Mutating a nanobody against a Ferrimonas putative quinol monooxygenase

The target was a putative quinol monooxygenase from Ferrimonas, possibly one domain of it, and the binder was a nanobody (VHH). All structures and binding outcomes here were computed, not measured.

Target sequence: MSRPISLTAVLRLKPGIDVQKGMTAIAAFCSDMRNEPGCCFAHAMQQNDDPYRFILWEQYHDSEAQQAHFLA

Starting nanobody: QVQLVETGGGLVQAGGSLRLSCAASGNISNAYSLGWYRQAPGKQRELVAAIIPQLFESYADSVQGRFTISRDNAKNAVYLQMNSLTPEDTAVYFCNARIRSPGNKRILYNYWGQGTQVTVSS

The predicted pose of the binder on its target:
Amino acid sequence: MSRPISLTAVLRLKPGIDVQKGMTAIAAFCSDMRNEPGCCFAHAMQQNDDPYRFILWEQYHDSEAQQAHFLA
Amino acid sequence: QVQLVETGGGLVQAGGSLRLSCAASGNISNAYSLGWYRQAPGKQRELVAAIIPQLFESYADSVQGRFTISRDNAKNAVYLQMNSLTPEDTAVYFCNARIRSPGNKRILYNYWGQGTQVTVSS
């Protein structure tokens, strides 16, 4: 309950969107998430073999902080 | 503030298609995320498809390649195109929007529709 919770998500940039525009957008998304109460960090990693595929890695203080972020 | 109303559910034969629509009463163009969730009897509500952020999509593994989420900003609506349906897709489908307060970005409003039943018969 007080343990940090780490999560990963697979995101795919919509077909036809410029990759640099996608990278800018996901960086802004991660910056906004780091400002959420209970968020320890949020990072996105572009996949080497598919520039349209991203892994989002997030950590929250605990499961209640993570739920508040997505449910509030 | 924002109300979401799903339509397009119904009964369909396996292998068939349906298109769900979600009409919003308030502006969702700046939503943090837009998505479709589903809940089958006795199961937890699960993510089906989402636009996160506005340029990215995520799909449950079980629907990848069969379902497509889309939005129409002019109509203030979100859609889910469901193809190649199977009985395992039977559930109530819910539209969801997560929207930051314009006055305080720390506040994230979470809006749900009432749901629309999708039943896929074999």

The site spanned the target's strand from Thr8 to Leu13, the helix and loop from Lys21 to Pro37, and the end segment from Ala68 to Ala72. Numbering runs sequentially along each chain, not by an antibody scheme. Each variant was made from the baseline, the best design so far, and compared with it. All mutations were in the binder.

1. When arginine 98 to lysine was modeled, the complex was stabilized, and this variant became the baseline. Both residues packed on target Phe70 from CDR3. Elsewhere, binder Tyr32 gained a hydrogen bond to target Glu36, and binder Arg100 one to the target's Asp32 backbone, so the benefit may have been indirect.

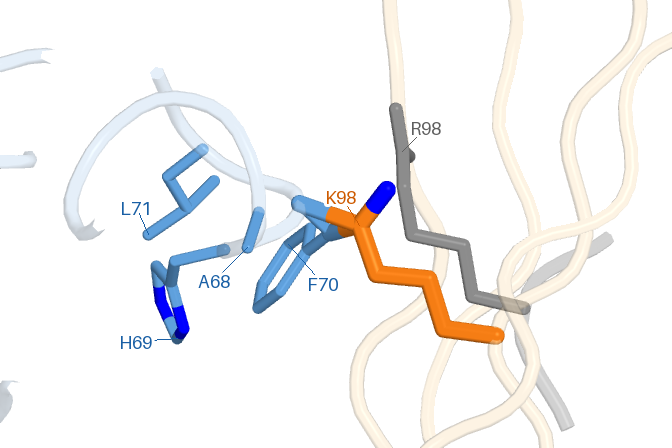
Arginine 98 to lysine near target His69 and Phe70, with the old side chain gray, the new one orange and target residues blue. In every panel, a dashed line is a polar contact in that particular model; the text follows the consensus of the predictions, so the two can differ.

2. Predicted affinity after phenylalanine 56 to methionine and arginine 100 to proline stood far below the baseline's. No reliable pose emerged. In CDR2, Phe56 had nestled among target Leu11, Arg12, Leu13, Gly22, Ile26 and Phe54, while Arg100 had formed a salt bridge with target Glu36. Either loss could have been responsible.

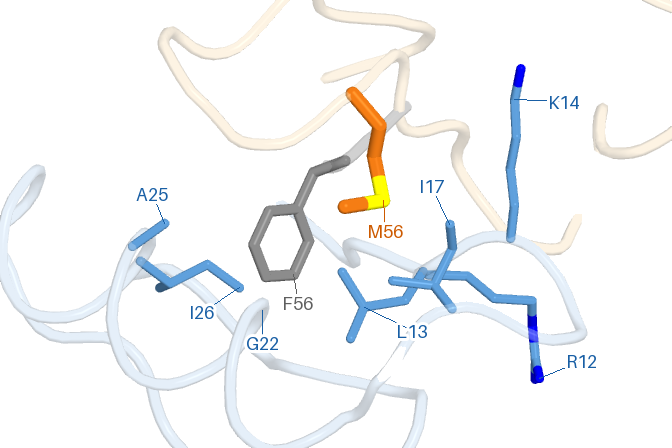
Phenylalanine 56 to methionine near target Leu13, Gly22 and Ile26.

3. With serine 58 to arginine, computed binding came out about equal to the baseline's, and the variant was not kept. A hydrogen bond to the target's Val10 backbone gave way to packing on its Ala9 and Leu11, apparently an even trade.

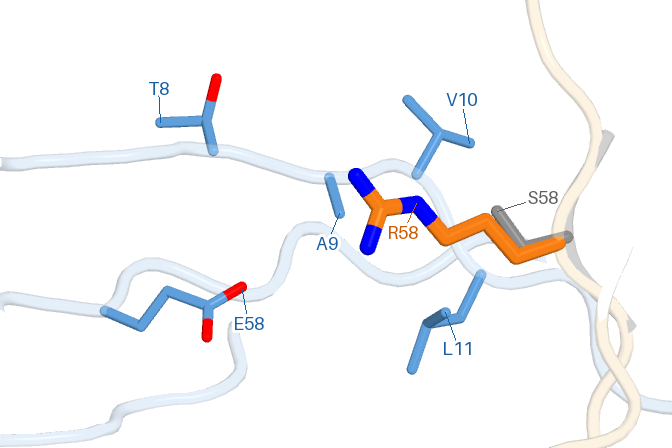
Serine 58 to arginine beside target Ala9, Val10 and Leu11.

4. When alanine 50 to phenylalanine and isoleucine 51 to glycine were modeled, the complex's stability was essentially unaffected, and the baseline stayed. Phe50 reached target Leu11, while Gly51 gave up a marginal contact with target Lys14. The pose shifted, and binder Pro53 lost target Phe29, perhaps offsetting the new packing.

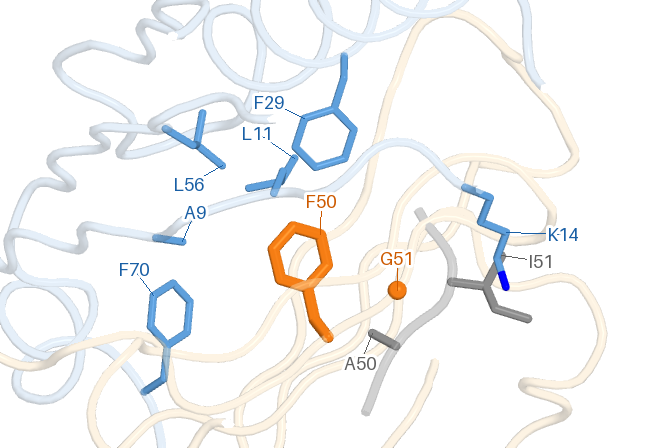
Alanine 50 to phenylalanine and isoleucine 51 to glycine near target Leu11 and Lys14.

5. Predicted affinity after serine 33 to leucine, leucine 55 to tyrosine, phenylalanine 56 to aspartate and asparagine 110 to isoleucine fell far below the baseline's. The pose was uncertain. Placing a charge in Phe56's largely hydrophobic pocket was a plausible cause, though no mutation was isolated.

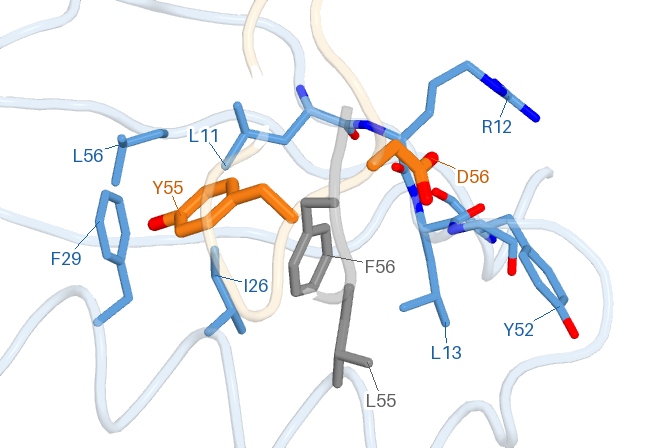
Leucine 55 to tyrosine and phenylalanine 56 to aspartate, overlaid on the earlier pose near target Leu11, Leu13 and Ile26.

6. With phenylalanine 56 to tyrosine, computed binding came out far weaker than the baseline's. One added hydroxyl left no dependable pose, suggesting that the pocket lacked either room or a hydrogen-bond partner for it.

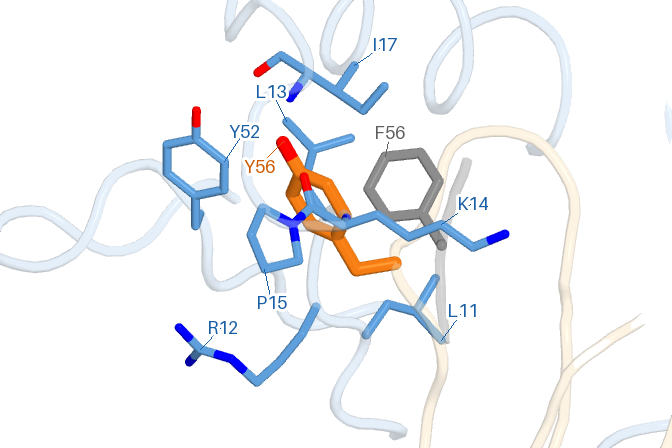
Phenylalanine 56 to tyrosine, overlaid on the earlier pose near target Leu11, Arg12 and Leu13.

7. When phenylalanine 56 to methionine and arginine 106 to asparagine were modeled, the complex was greatly destabilized. It had no trustworthy pose. Arg106 had only grazed target Asn35 and Pro37, so suspicion fell on methionine, which is hydrophobic but lacks a flat, rigid ring.

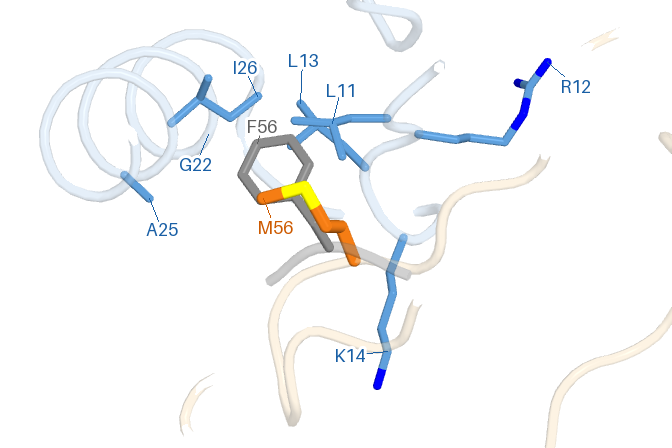
Phenylalanine 56 to methionine near target Leu11, Leu13 and Ile26.

8. Predicted affinity after proline 53 to isoleucine, glutamine 54 to asparagine, leucine 55 to valine and serine 58 to arginine stood above the baseline's, and all four were carried forward. Ile53 kept target Phe29 and added Ala25. Val55 exchanged target Lys21 for Leu13 while keeping Ile17, and positions 54 and 55 retained their backbone hydrogen bonds to target Lys14. Arg58 again lay against target Ala9 and Leu11. Better hydrophobic fit may have helped, but no single mutation could be credited.

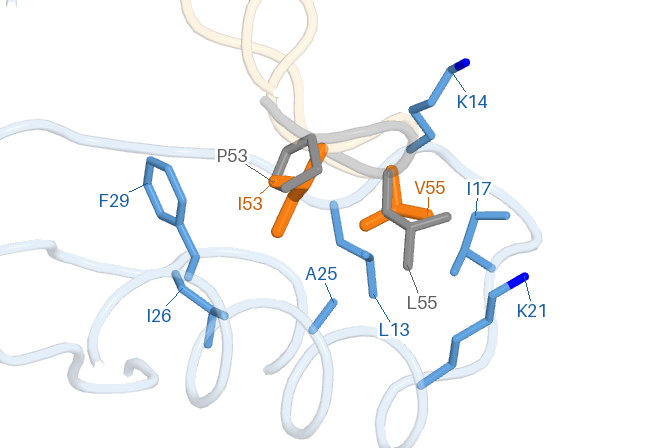
Leucine 55 to valine and proline 53 to isoleucine near target Leu13, Ile17, Ala25 and Phe29.

9. With isoleucine 99 to leucine and serine 101 to asparagine, computed binding came out stronger, making this the baseline. Neither position touched the target steadily before or after. Binder Tyr32 gained a hydrogen bond to the target's His69 backbone, and binder Ile53 reached target Ile26, possibly through a subtle reshaping of CDR3.

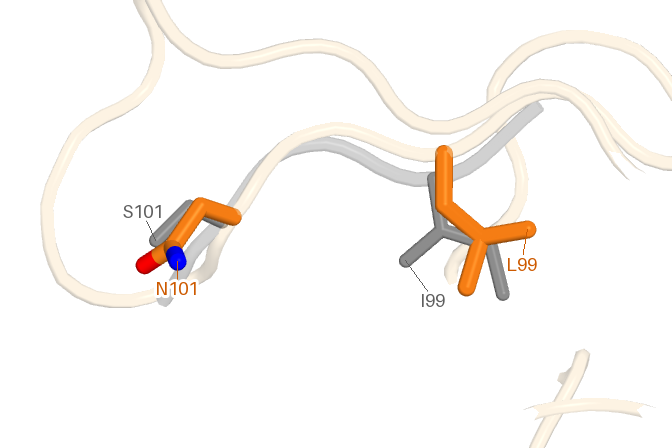
Isoleucine 99 to leucine and serine 101 to asparagine, with no target residue close enough to draw.

10. When isoleucine 53 to proline and lysine 98 to arginine were modeled, the complex was strongly destabilized. Pro53 kept only target Phe29. Arg98 packed on target His69, abandoning the packing and backbone hydrogen bond that Lys98 had by then with target Phe70. Binder Tyr32 also lost target His69, so the arginine may have displaced it.

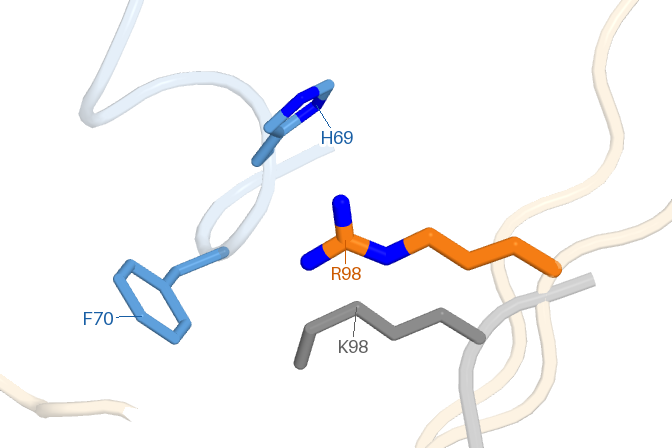
Lysine 98 to arginine beside target His69 and Phe70.

11. Predicted affinity after lysine 98 to tyrosine stood far below the baseline's. The tyrosine packed on target Ala68, His69 and Phe70 and hydrogen-bonded to the Ala68 and His69 backbone. However, the bond to Phe70 disappeared, and binder Tyr32 and Ile52 lost target His69 and Phe29, respectively. The ring seemed to gain contacts at its neighbors' expense.

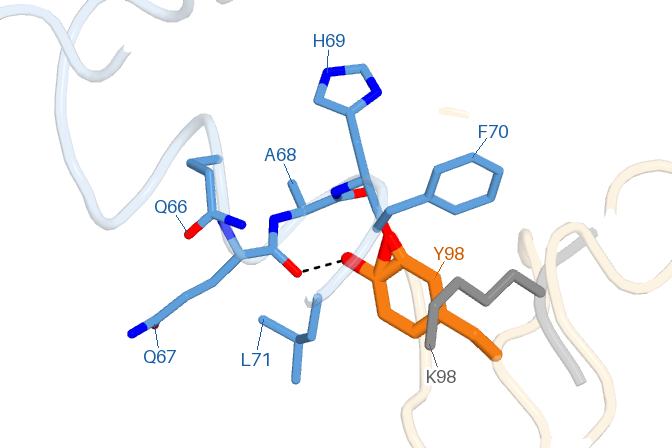
Lysine 98 to tyrosine beside target Ala68, His69 and Phe70.

12. With tyrosine 32 to histidine and valine 55 to isoleucine, computed binding came out much weaker than the baseline's. In CDR1, the shorter His32 kept target Phe29 but no longer reached His69. Ile55 kept target Leu13 and Lys14 but lost Ile17. Either mutation could have mattered.

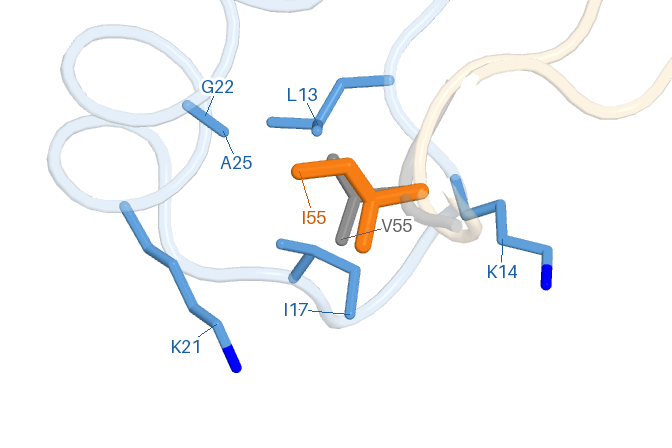
Valine 55 to isoleucine near target Leu13, Lys14 and Ile17.

13. When phenylalanine 56 to arginine and arginine 106 to asparagine were modeled, the complex was severely destabilized. No credible pose remained. A charged side chain probably suited the pocket poorly, although Arg106 had by then held a hydrogen bond to the target's Asn35 backbone.

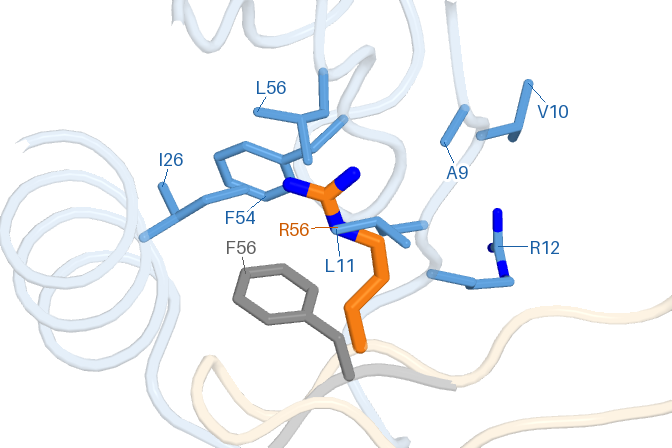
Phenylalanine 56 to arginine, overlaid on the earlier pose near target Leu11, Ile26 and Phe54.

14. Predicted affinity after leucine 108 to phenylalanine stood below the baseline's. Leucine had packed on target Glu36 from CDR3, whereas the ring merely brushed target Ala68 and His69. Binder Tyr32 lost target His69, and binder Arg106 lost its packing on target Asn35.

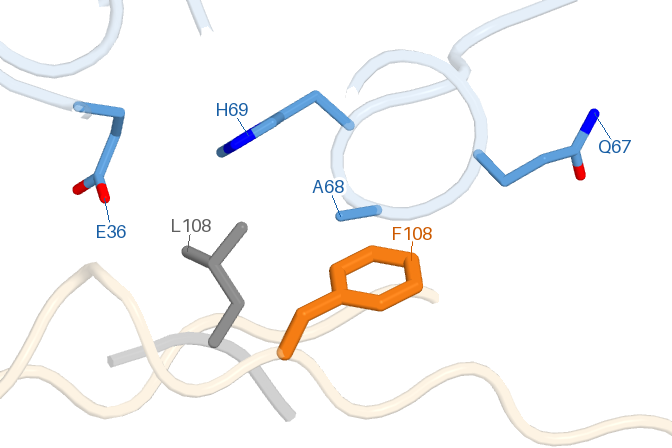
Leucine 108 to phenylalanine near target Glu36, Ala68 and His69.

15. With leucine 108 to tyrosine, computed binding came out weaker than the baseline's. This ring stayed on target Glu36, and binder Tyr37 reached target Phe70. Both aromatic replacements broke binder Tyr32's hold on target His69, a likely shared cost.

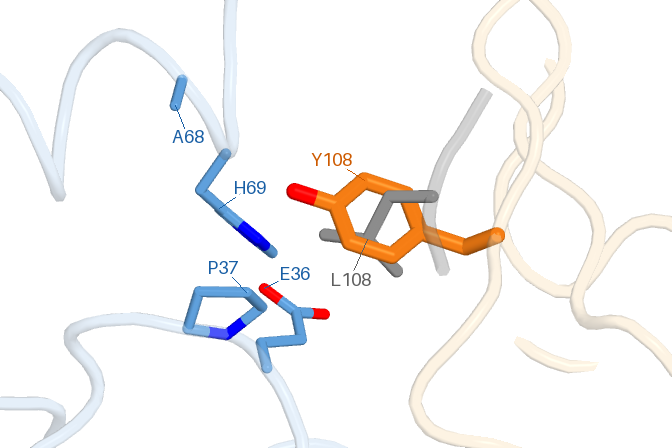
Leucine 108 to tyrosine near target Glu36, Pro37 and His69.

16. When phenylalanine 56 to aspartate and arginine 100 to asparagine were modeled, the complex was greatly destabilized. The binder could not be placed reliably. The pair removed both the pocket-filling ring and the charge that had paired with target Glu36, and their effects could not be separated.

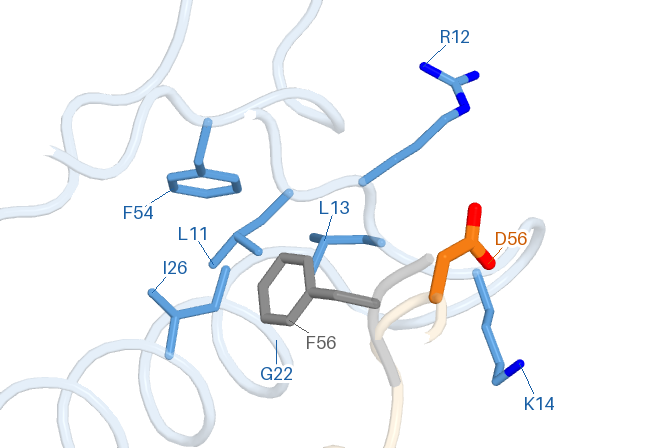
Phenylalanine 56 to aspartate near target Leu11, Leu13, Ile26 and Phe54.

17. Predicted affinity after isoleucine 53 to valine stood roughly level with that of the baseline, which was retained. Valine kept target Phe29 but lost Ala25 and Ile26. Those contacts were either dispensable or balanced by binder Tyr37 newly packing on target Phe70.

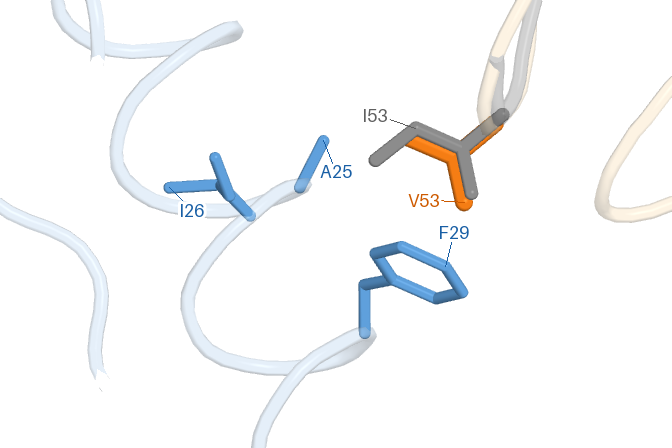
Isoleucine 53 to valine beside target Ala25, Ile26 and Phe29.

18. With tyrosine 32 to valine and isoleucine 53 to tryptophan, computed binding came out far weaker than the baseline's. Val32 traded target Phe29 and His69 for Phe70, and the bulky Trp53 touched only target Phe29. Binder Ile52 left target Leu11 and Phe29, and binder Lys98 lost its hydrogen bond, suggesting a broader rearrangement.

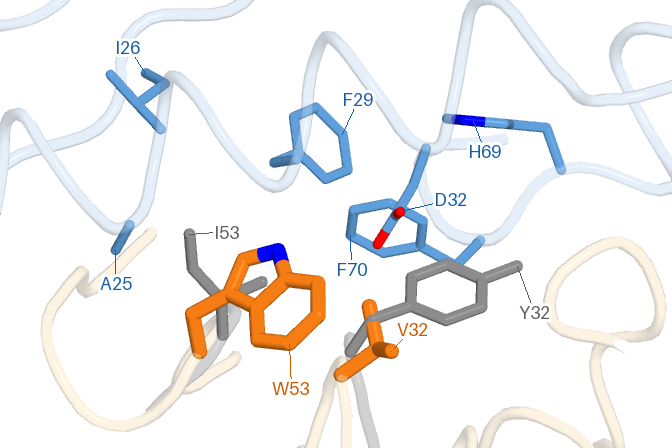
Isoleucine 53 to tryptophan and tyrosine 32 to valine near target Phe29, His69 and Phe70.

19. When tyrosine 32 to leucine, asparagine 54 to tryptophan, phenylalanine 56 to serine and leucine 108 to lysine were modeled, the complex was sharply destabilized. No convincing pose was found. Serine was presumably too small and polar for the pocket, but the other mutations could have contributed.

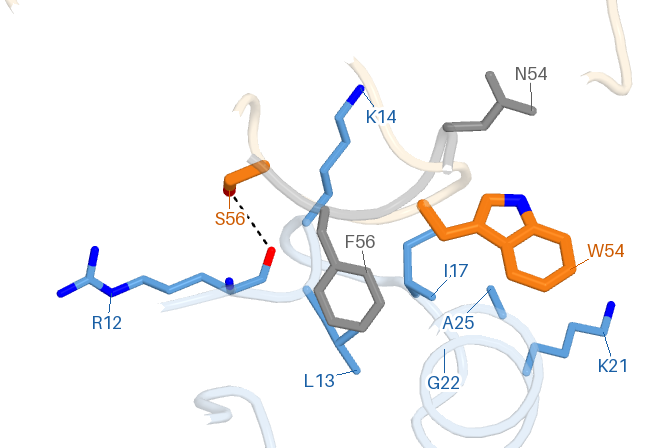
Phenylalanine 56 to serine and asparagine 54 to tryptophan near target Leu13, Lys14 and Ile17.

The best design was variant 9, carrying Ile53, Asn54, Val55, Arg58, Lys98, Leu99 and Asn101. It was predicted to bind far better than the starting nanobody, with moderate confidence in its interface.

Final nanobody: QVQLVETGGGLVQAGGSLRLSCAASGNISNAYSLGWYRQAPGKQRELVAAIIINVFERYADSVQGRFTISRDNAKNAVYLQMNSLTPEDTAVYFCNAKLRNPGNKRILYNYWGQGTQVTVSS

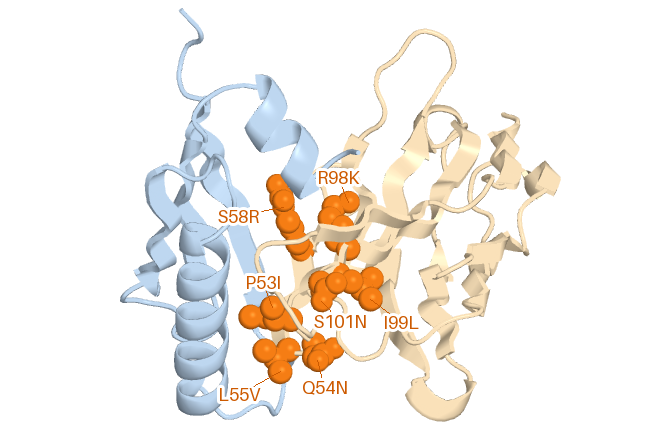
The final complex, with the target pale blue, the binder pale orange and side chains that differ from the start as orange spheres.

The predictions favored, above all, phenylalanine at binder position 56, in the pocket lined by target Leu11, Leu13, Ile26 and Phe54. Every variant replacing it lost a reliable pose, even with tyrosine alone. Around it, they favored backbone hydrogen bonds from binder residues 54, 55 and 57 to target Lys14 and Arg12, and modest aliphatic side chains: isoleucine or valine at 53 against target Phe29, and valine at 55 against target Leu13 and Ile17.

At the target's end segment, the models favored binder Tyr32 reaching His69 and binder Lys98 holding Phe70. Binder Arg100 and Lys105 complemented target Glu36 and Asp32, though neither was tested alone. The predictions argued against polar or charged residues at binder position 56, and against aromatic rings at 98 or 108, which cost Tyr32 its contact with the target's His69.